Mutational analysis of an antibody Fv designed against a PAS fold-3 domain-containing protein

The target was a PAS fold-3 domain-containing protein from Alphaproteobacteria.

Target sequence (residues cited without a prefix): MGEQLHAFGNGRDTDSLGFYSWSVPENLVFGDDNVARFFKMEVQRLRQGLPIEAILDRIHVDDRPRIAQAIHTAIVQGGFYQETYRVLQPDTDALMVLASGRCFRDETGTPACWAGMIVADPLEQLEHQNALTFHCRSALEIAEQSGQRTVAGQLRTVLQVIQRWS

Starting Fv (heavy chain H: and light chain L:, each numbered sequentially): VH: EVQLVESGAEVKKPGSSVKVSCKASGYSFLSYSIHWVRQAPGQGLEWMGGILPITDTAYYAQKFQGRVTITADESTSTAYMELSSLRSEDTAVYYCARLKVDPRGGLDVWGQGTTVTVSS VL: QSALTQPASVSGSLGQSVTISCTGTSSDVGRRFYASWYQQHPGKAPNLMIYETTRSSGVSNRFSGSKSGNTASLTISGLQAEDEADYYCSSLLRKSRWVFGGGTKLTVL

Predicted starting complex, target first:
């Protein structure tokens, strides 16, 4: 439990982690600079607040119906929202993110605010945090650079096994 | 193809209500708000209100507060606008329109319009 | 009173340019004033032409939008007979509310 929290506090992890909020009655989404960078939005506009539709428009069209439904469910039923989806990028493949959040309600039960976070490239972050994977990749690089083909082959097999179990 | 298709024309008596439907197709219904805009004969466009289906939250122009109810049914991808206590000045064409944000908003898809006639 | 003010009419000759203004009040539209522009021919639904300074898909490059302070402008160059229509500006306000200007009738002479 606490070891996973420390992994998110690593220096490289802060460039892959963004925070956002959503004033549901006002329909205004705010995010930090990382969220703006992940969604390829102007930082100034996001700091002034954007309607949720602007955020959804940046989600890959094939993911958008599922994500919209998941958000709606979290609004109507409450509970924890956690989804992976692709964010459109202007010049390359879409960026995979893990978005999480929760809708808080006021005393009358009306949705009031939503707070959450977004992790860019979550699979890469999990592999980076996995010490076994990290050390095997480091060893593979050394074996390849030193021409140790048999050792490199065995290390590739080990990495394939680790990916199968992940 | 993105489309909004409204229900047919209505003739109503003063004091009654009308409910106009707006069926959306070709896009993720929950991802966009739908807005209602009316136009009386020879007059300009007048925003009445809208709904954001993902939050099930409706927003109303002050002029119509208390007389208009806007709802959405995600299972049928349909928005509804109900205007009560009809008067002759409510005779108008009623449009639904979808808001597209890129990077600022515009009502990019419009229904064909529903003529509501209130005869006195 | 309307938060967006447009002239009631403008006119221009074939092949020339015309500009339609849309001025917002500072209290309602604020520093983030951006307008969208709609063309409406008689008997037809409005058609989105410009949002901010971007042309909607399929709109001729003869149409352009600009902004200075609380005033947005729609400029139509190379006027053609088909440009004769009503033109509306609109802005998205706080709390997901919309407002329309009163409309401008364009006459092509």
């Amino acid at each position: 439990m606490g070891e996973q929290l420390h992994a998110f506090g690593n220096g490289r992890d802060t460039d892959s982690l963004g925070f956002y909020s959503w004033s549901v009655p006002e329909n205004l989404v705010f995010g930090d600079d990382n969220v703006a960078r992940f969604f390829k939005m102007e930082v100034q506009r996001l700091r002034q607040g954007l309607p949720i539709e602007a955020i959804l428009d940046r989600i890959h069209v094939d993911d958008r119906p599922r994500i919209a439904q998941a958000i709606h469910t979290a609004i109507v039923q409450g509970g924890f929202y956690q989804e992976t989806y692709r964010v459109l990028q202007p010049d390359t493949d879409a960026l995979m993110v893990l978005a999480s959040g929760r809708c808080f309600r006021d005393e009358t039960g009306t949705p009031a605010c939503w707070a959450g976070m977004i992790v860019a490239d979550p699979l890469e972050q999990l592999e980076h945090q996995n010490a076994l994977t990290f050390h095997c990749r480091s060893a593979l690089e050394i074996a390849e650079q030193s021409g140790q083909r048999t050792v490199a082959g065995q290390l590739r097999t080990v990495l394939q096994v680790i990916q199968r179990w992940s | 193809e993105v489309q909004l298709v409204e229900s047919g024309a209505e003739v109503k008596k003063p004091g009654s209500s009308v409910k106009v439907s707006c069926k959306a197709s070709g896009y993720s219904f929950l991802s966009y708000s739908i807005h209602w805009v009316r136009q009386a004969p020879g007059q300009g466009l007048e925003w009445m209100g809208g709904i954001l289906p993902i939050t099930d939250t409706a927003y109303y122009a002050q002029k119509f507060q208390g007389r208009v109810t806007i709802t959405a049914d995600e299972s049928t991808s349909t928005a509804y606008m109900e205007l009560s206590s009809l008067r002759s000045e409510d005779t108008a064409v009623y449009y639904c329109a979808r808001l597209k944000v890129d990077p600022r908003g515009g009502l990019d898809v419009w229904g064909q319009g529903t003529t509501v006639t209130v005869s006195s | 009173q309307s938060a967006l003010t447009q002239p009631a009419s403008v006119s221009g000759s074939l092949g020339q340019s015309v500009t339609i203004s849309c001025t917002g009040t500072s209290s309602d539209v604020g520093r983030r004033f951006y307008a969208s522009w709609y063309q409406q021919h008689p008997g037809k639904a409005p058609n989105l032409m410009i949002y901010e300074t971007t042309r909607s898909s399929g709109v001729s490059n003869r149409f352009s939008g600009s902004k200075s302070g609380n005033t947005a402008s729609l400029t139509i160059s190379g006027l053609q007979a088909e440009d004769e229509a009503d033109y509306y500006c609109s802005s998205l306000l706080r709390k997901s509310r919309w407002v329309f200007g009163g409309g401008t009738k364009l006459t092509v002479l």

All structures and binding effects described here were predicted by computation, and none was measured.

(1) Mutation of H:arginine 104 to glutamate, in CDR-H3, gave a predicted better binder. H:Arg104 had lain against Arg45, placing two positive charges together, whereas the glutamate formed a salt bridge with it. H:Asp102 also gained a salt bridge to Arg58, and L:Arg32 lost contact with Gln48. Replacing repulsion with attraction probably explained the gain. This mutant became the template, the design on which further mutations were made.

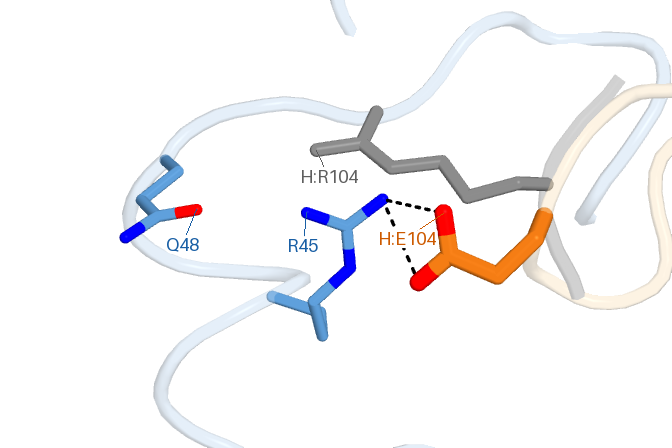
H:arginine 104 to glutamate beside Arg45 and Gln48, with the old side chain gray, the new one orange and target residues blue. Dashes in these pictures mark polar contacts in a single prediction; the text goes by what most predictions agree on, which may be fewer bonds.

(2) The H:proline 53 to leucine mutant, in CDR-H2, showed neither gain nor loss in predicted binding. Both residues only grazed His72 in this comparison. The neighboring H:Ile54 and H:Thr55 picked up hydrophobic contacts, while H:Ser31 lost its contact with Leu56. The template kept proline.

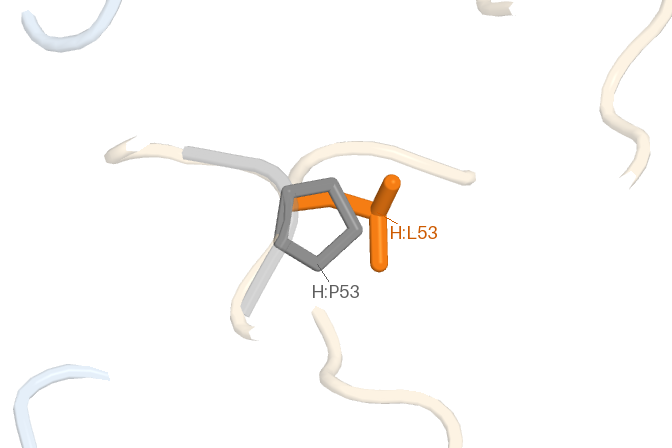
H:proline 53 to leucine, with no target residue close enough to be drawn.

(3) The computed effect of H:leucine 52 to asparagine, in CDR-H2, was strongly unfavorable for binding. Leucine had packed against Asn27, Ile52 and Glu53, all of which asparagine scarcely reached. A smaller, polar amide was presumably a poor substitute for a hydrocarbon side chain next to Ile52. The mutation was discarded.

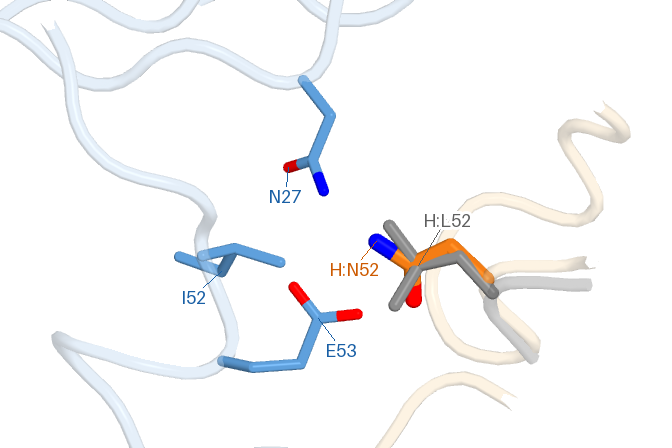
H:leucine 52 to asparagine, shown with Asn27, Ile52 and Glu53.

(4) Changing H:leucine 99 to proline, in CDR-H3, yielded a binder expected to be better. Leucine had only brushed Glu53, and proline made no persistent target contact. Further along the loop, H:Val101 gained contact with Asp57, H:Pro103 met Pro51 and H:Asp102 formed a salt bridge with Arg45. However, H:Tyr32 lost its hydrogen bonds to Asp57 and Arg64, and H:Ser31 left Leu56. Proline restricts the backbone, so the benefit may have come through loop shape. The mutation joined H:Glu104 in the template.

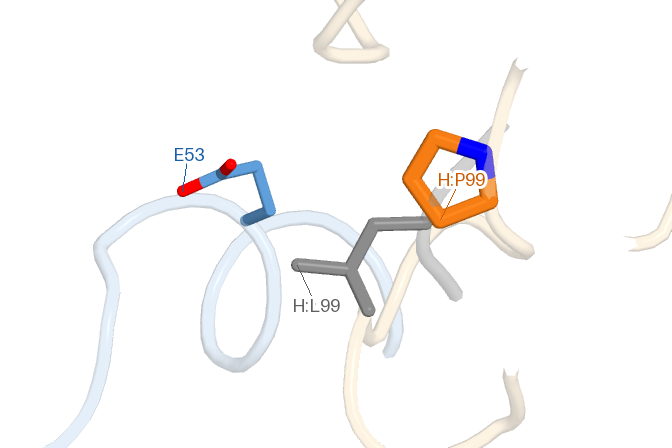
H:leucine 99 to proline, shown with Glu53.

(5) The H:threonine 55 to serine mutant, in CDR-H2, was predicted to bind worse and was dropped. Threonine had rested on Trp22 and Val24, but serine retained only Trp22. New contacts by H:Ser33, H:Leu52 and H:Ile54 did not compensate. Threonine's methyl group, which serine lacks, probably helped to fill this hydrophobic site.

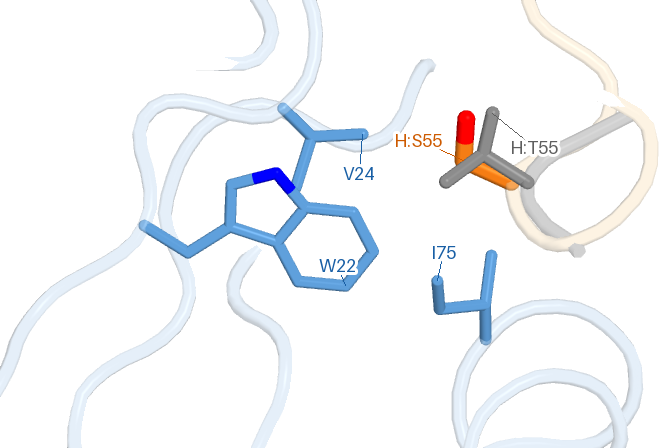
H:threonine 55 to serine, shown with Trp22, Val24 and Ile75.

(6) The modelled effect of H:leucine 107 to asparagine, in CDR-H3, was favorable for binding. Neither residue stayed in contact with the target. H:Tyr32 gained packing against Glu53 and Asp57 and recovered its hydrogen bond to Asp57, while the CDR-H3 contacts acquired in mutant 4 disappeared. The effect appeared indirect, and this exchange of contacts did not clearly explain it. H:Asn107 was carried forward with H:Pro99 and H:Glu104.

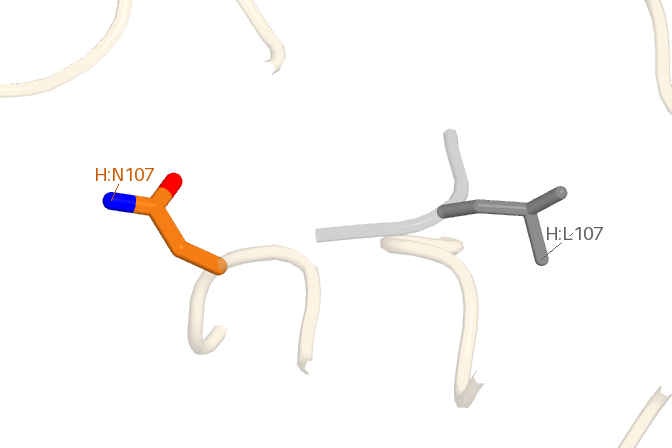
H:leucine 107 to asparagine, with the old binder laid onto the new pose and no target residue close enough to be drawn.

(7) Mutation of H:leucine 30 to glycine, in CDR-H1, gave a predicted worse binder. Leucine had covered Ala68, Gln69 and His72 on a target helix, whereas glycine made only marginal contact with Ala68. H:Ile54 also exchanged Ala68 and His72 for Ile52 and Leu56, and H:Leu52 lost Asn27. Removing the side chain seemed both to uncover the helix and to disturb CDR-H2 packing. Leucine was retained.

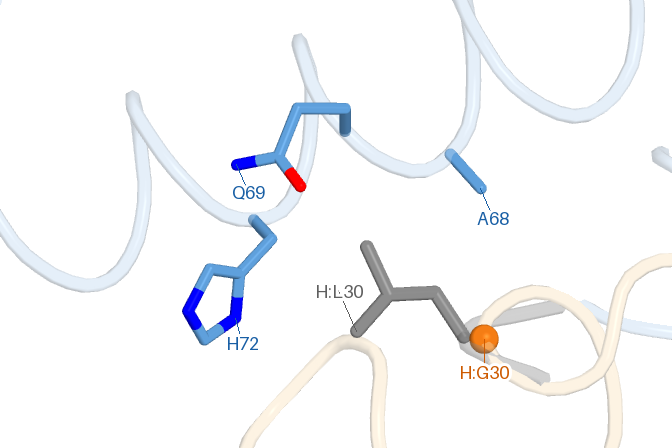
H:leucine 30 to glycine, shown with Ala68, Gln69 and His72.

(8) The H:glycine 105 to serine mutant, in CDR-H3, was computed to bind about as well as the template. Glycine had hardly touched Asp57, while serine hydrogen-bonded to both its backbone and its side chain. Such bonds replace bonds to water, which may explain why they brought no net gain. The template was unchanged.

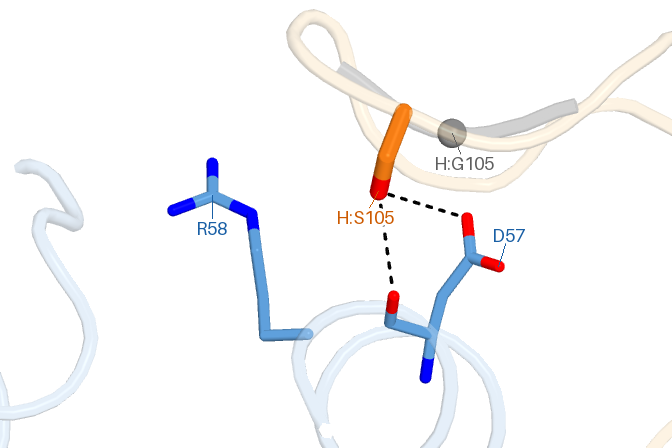
H:glycine 105 to serine, shown with Asp57 and Arg58.

(9) The predicted effect of H:valine 101 to tyrosine, in CDR-H3, was neutral for binding. Tyrosine preserved valine's packing against Glu53 and Ala54, reached Pro51 and hydrogen-bonded to Glu53. Elsewhere, H:Leu52 lost Asn27 and H:Glu104 lost Arg58, possibly offsetting these additions. Valine stayed in the template.

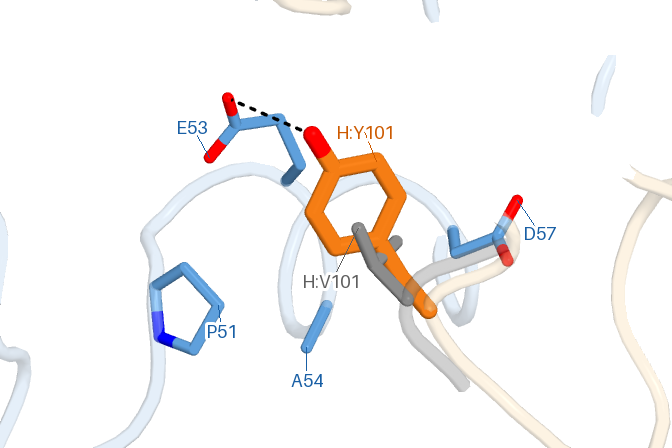
H:valine 101 to tyrosine, shown with Pro51, Glu53, Ala54 and Asp57.

(10) Changing H:tyrosine 32 to leucine, in CDR-H1, produced a binder expected to be far worse. Tyrosine had lain against Glu53, Asp57 and Arg64 and hydrogen-bonded to the latter two. Leucine kept only the Glu53 contact. Among other shifts, H:Ser33 lost its backbone hydrogen bond to Glu53, and a restored salt bridge between H:Glu104 and Arg45 did not compensate. An aliphatic side chain was probably ill suited to this charged patch, and the mutant was dropped.

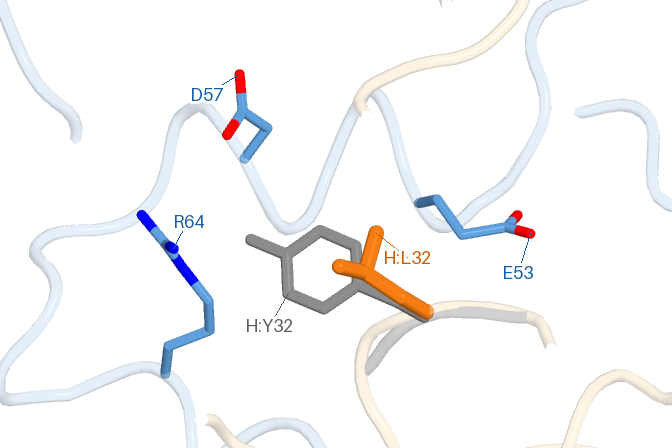
H:tyrosine 32 to leucine, shown with Glu53, Asp57 and Arg64.

(11) The H:threonine 55 to tyrosine mutant was modelled as binding worse and was set aside. The ring kept Val24 and reached Ile75 and Pro111 but lost Trp22, while L:Arg32 gained Gln44. Together with the serine result, this suggested that the site favored a compact side chain able to touch Trp22 and Val24 at once.

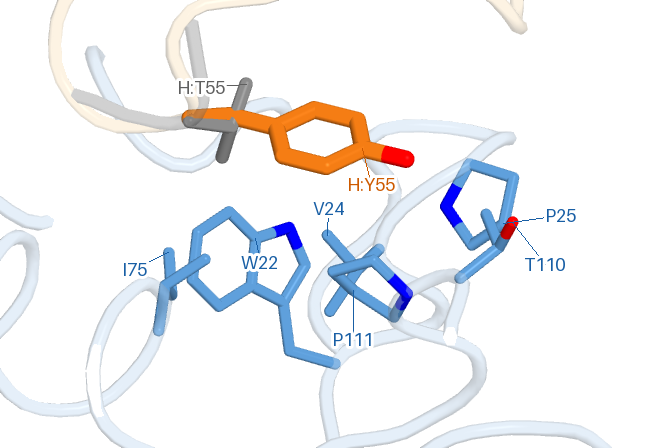
H:threonine 55 to tyrosine, shown with Trp22, Val24, Pro25, Ile75, Thr110 and Pro111.

(12) For H:valine 101 to isoleucine, the computed effect on binding was neutral. Isoleucine contacted Glu53 and Ala54 as valine had, and H:Tyr32 lost its packing against Glu53. The extra carbon found no new partner, and the mutation was not adopted.

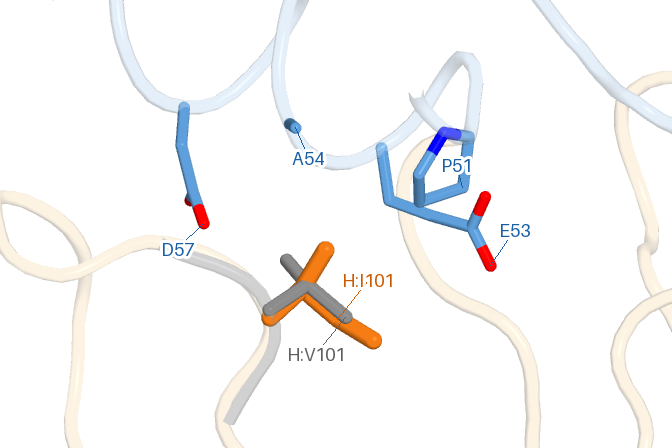
H:valine 101 to isoleucine, shown with Pro51, Glu53, Ala54 and Asp57.

(13) Mutation of H:glycine 105 to glutamate was predicted to be a neutral change. Where glycine had only skimmed Asp57, glutamate packed against Asp57 and Leu88, and H:Asp102 no longer sat close to the like-charged Asp57. One acidic neighbor of Asp57 may simply have replaced another. As with serine, added contact brought no advantage, and glycine was kept.

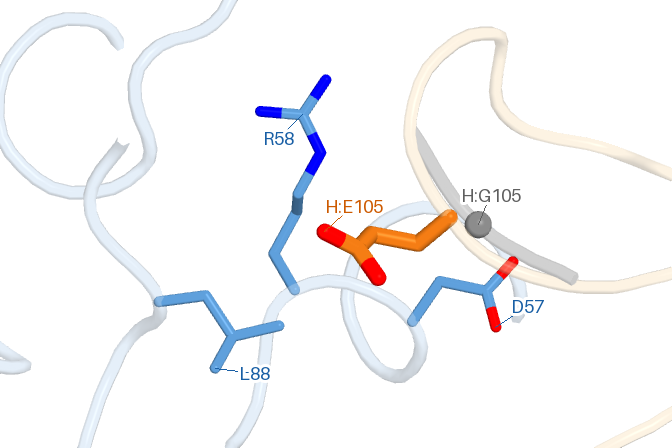
H:glycine 105 to glutamate, shown with Asp57, Arg58 and Leu88.

(14) The H:valine 101 to threonine mutant neither gained nor lost modelled binding. Threonine, similar in shape but more polar, kept Glu53 and exchanged Ala54 for Pro51. H:Tyr32 lost its packing against Arg64, while the close approach of H:Asp102 to Asp57 was relieved. The position thus appeared tolerant of both size and polarity, and the template stood.

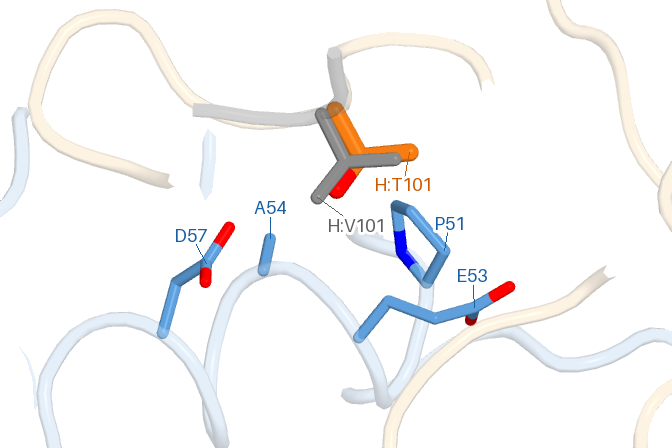
H:valine 101 to threonine, shown with Pro51, Glu53, Ala54 and Asp57.

(15) The expected effect of L:tyrosine 34 to tryptophan, in CDR-L1, was neutral for binding. Tyrosine had rested against Arg45, which the larger ring scarcely touched. That packing therefore seemed to contribute little. Tyrosine remained in the template.

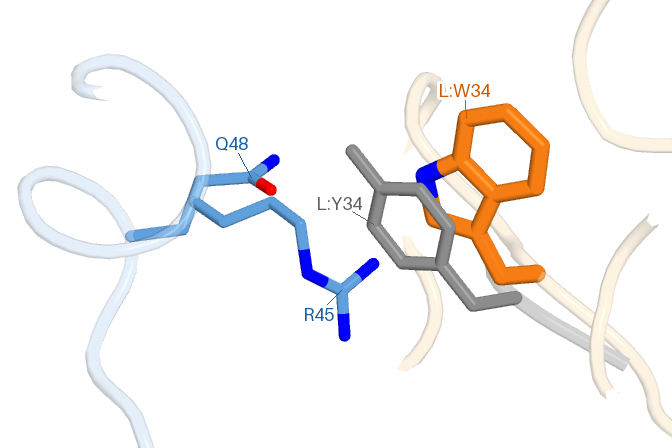
L:tyrosine 34 to tryptophan, shown with Arg45 and Gln48.

(16) Changing H:serine 33 to asparagine, in CDR-H1, gave a binder predicted to be much worse. Serine had hydrogen-bonded to Glu53 through both its backbone and its hydroxyl, and asparagine made neither bond. H:Tyr32 also lost its contacts with Glu53 and Asp57. Gains in CDR-H3, including the salt bridge from H:Glu104 to Arg45, did not make up the difference. The bulkier amide probably could not fit the close arrangement around Glu53, and the mutation was rejected.

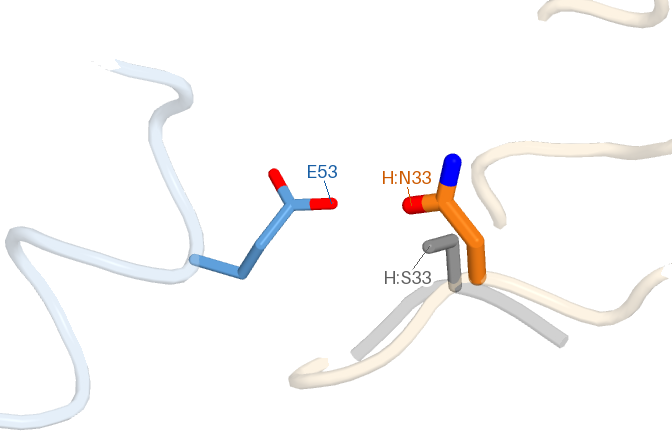
H:serine 33 to asparagine, shown with Glu53.

(17) The H:tyrosine 32 to histidine mutant showed no clear gain or loss in computed binding. Histidine lost Arg64 but preserved the packing against Glu53 and Asp57 and the hydrogen bond to Asp57. H:Asp102 also ceased to lie close to Asp57. The contrast with leucine suggested that a polar ring engaging Asp57 mattered more than reaching Arg64. The template kept tyrosine.

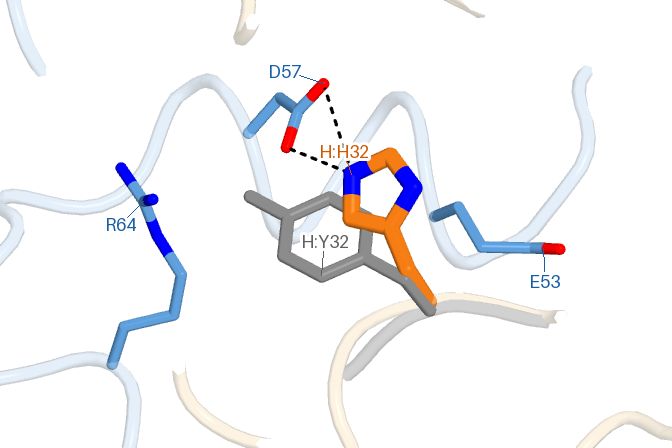
H:tyrosine 32 to histidine, shown with Glu53, Asp57 and Arg64.

The best design was mutant 6, which combined H:arginine 104 to glutamate, H:leucine 99 to proline and H:leucine 107 to asparagine. It was predicted to bind far better than the starting Fv, and its interface was modelled with confidence.

Final sequence: VH: EVQLVESGAEVKKPGSSVKVSCKASGYSFLSYSIHWVRQAPGQGLEWMGGILPITDTAYYAQKFQGRVTITADESTSTAYMELSSLRSEDTAVYYCARPKVDPEGGNDVWGQGTTVTVSS VL: QSALTQPASVSGSLGQSVTISCTGTSSDVGRRFYASWYQQHPGKAPNLMIYETTRSSGVSNRFSGSKSGNTASLTISGLQAEDEADYYCSSLLRKSRWVFGGGTKLTVL

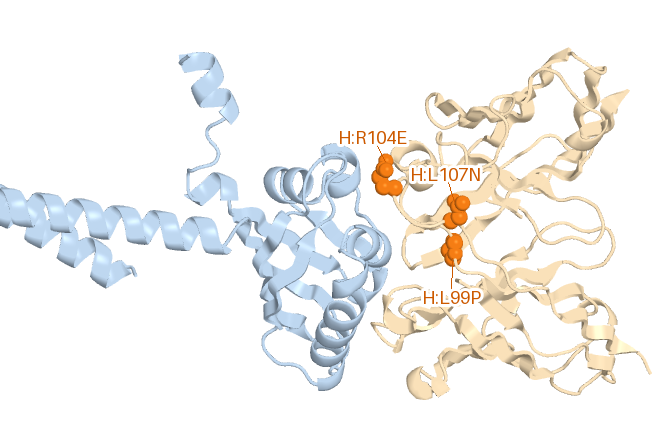
The whole final complex, with the target pale blue, the binder pale orange and side chains that differ from the start as orange spheres.

Overall, the predictions favored an interface carried by CDR-H1 and CDR-H2. Its nonpolar part called for leucine-like side chains at H:30, against Ala68, Gln69 and His72, and at H:52, against Asn27, Ile52 and Glu53, with a compact threonine at H:55 spanning Trp22 and Val24. Its polar part called for a small serine at H:33 to hold Glu53 and a hydrogen-bonding ring, tyrosine or histidine, at H:32 beside Asp57. In CDR-H3, the predictions preferred an acidic residue at H:104, near Arg45 and Arg58, although in the final model it lay against Arg58 without the Arg45 salt bridge. They also preferred proline at H:99 and asparagine at H:107 over leucine, apparently for indirect reasons.

The predictions disfavored a positive charge at H:104, removal of the H:30 side chain, serine or tyrosine at H:55 and, most strongly, leucine at H:32 or asparagine at H:33 or H:52. The substitutions tried at H:53, H:101, H:105 and L:34 were tolerated but brought no predicted benefit, even when they added contacts.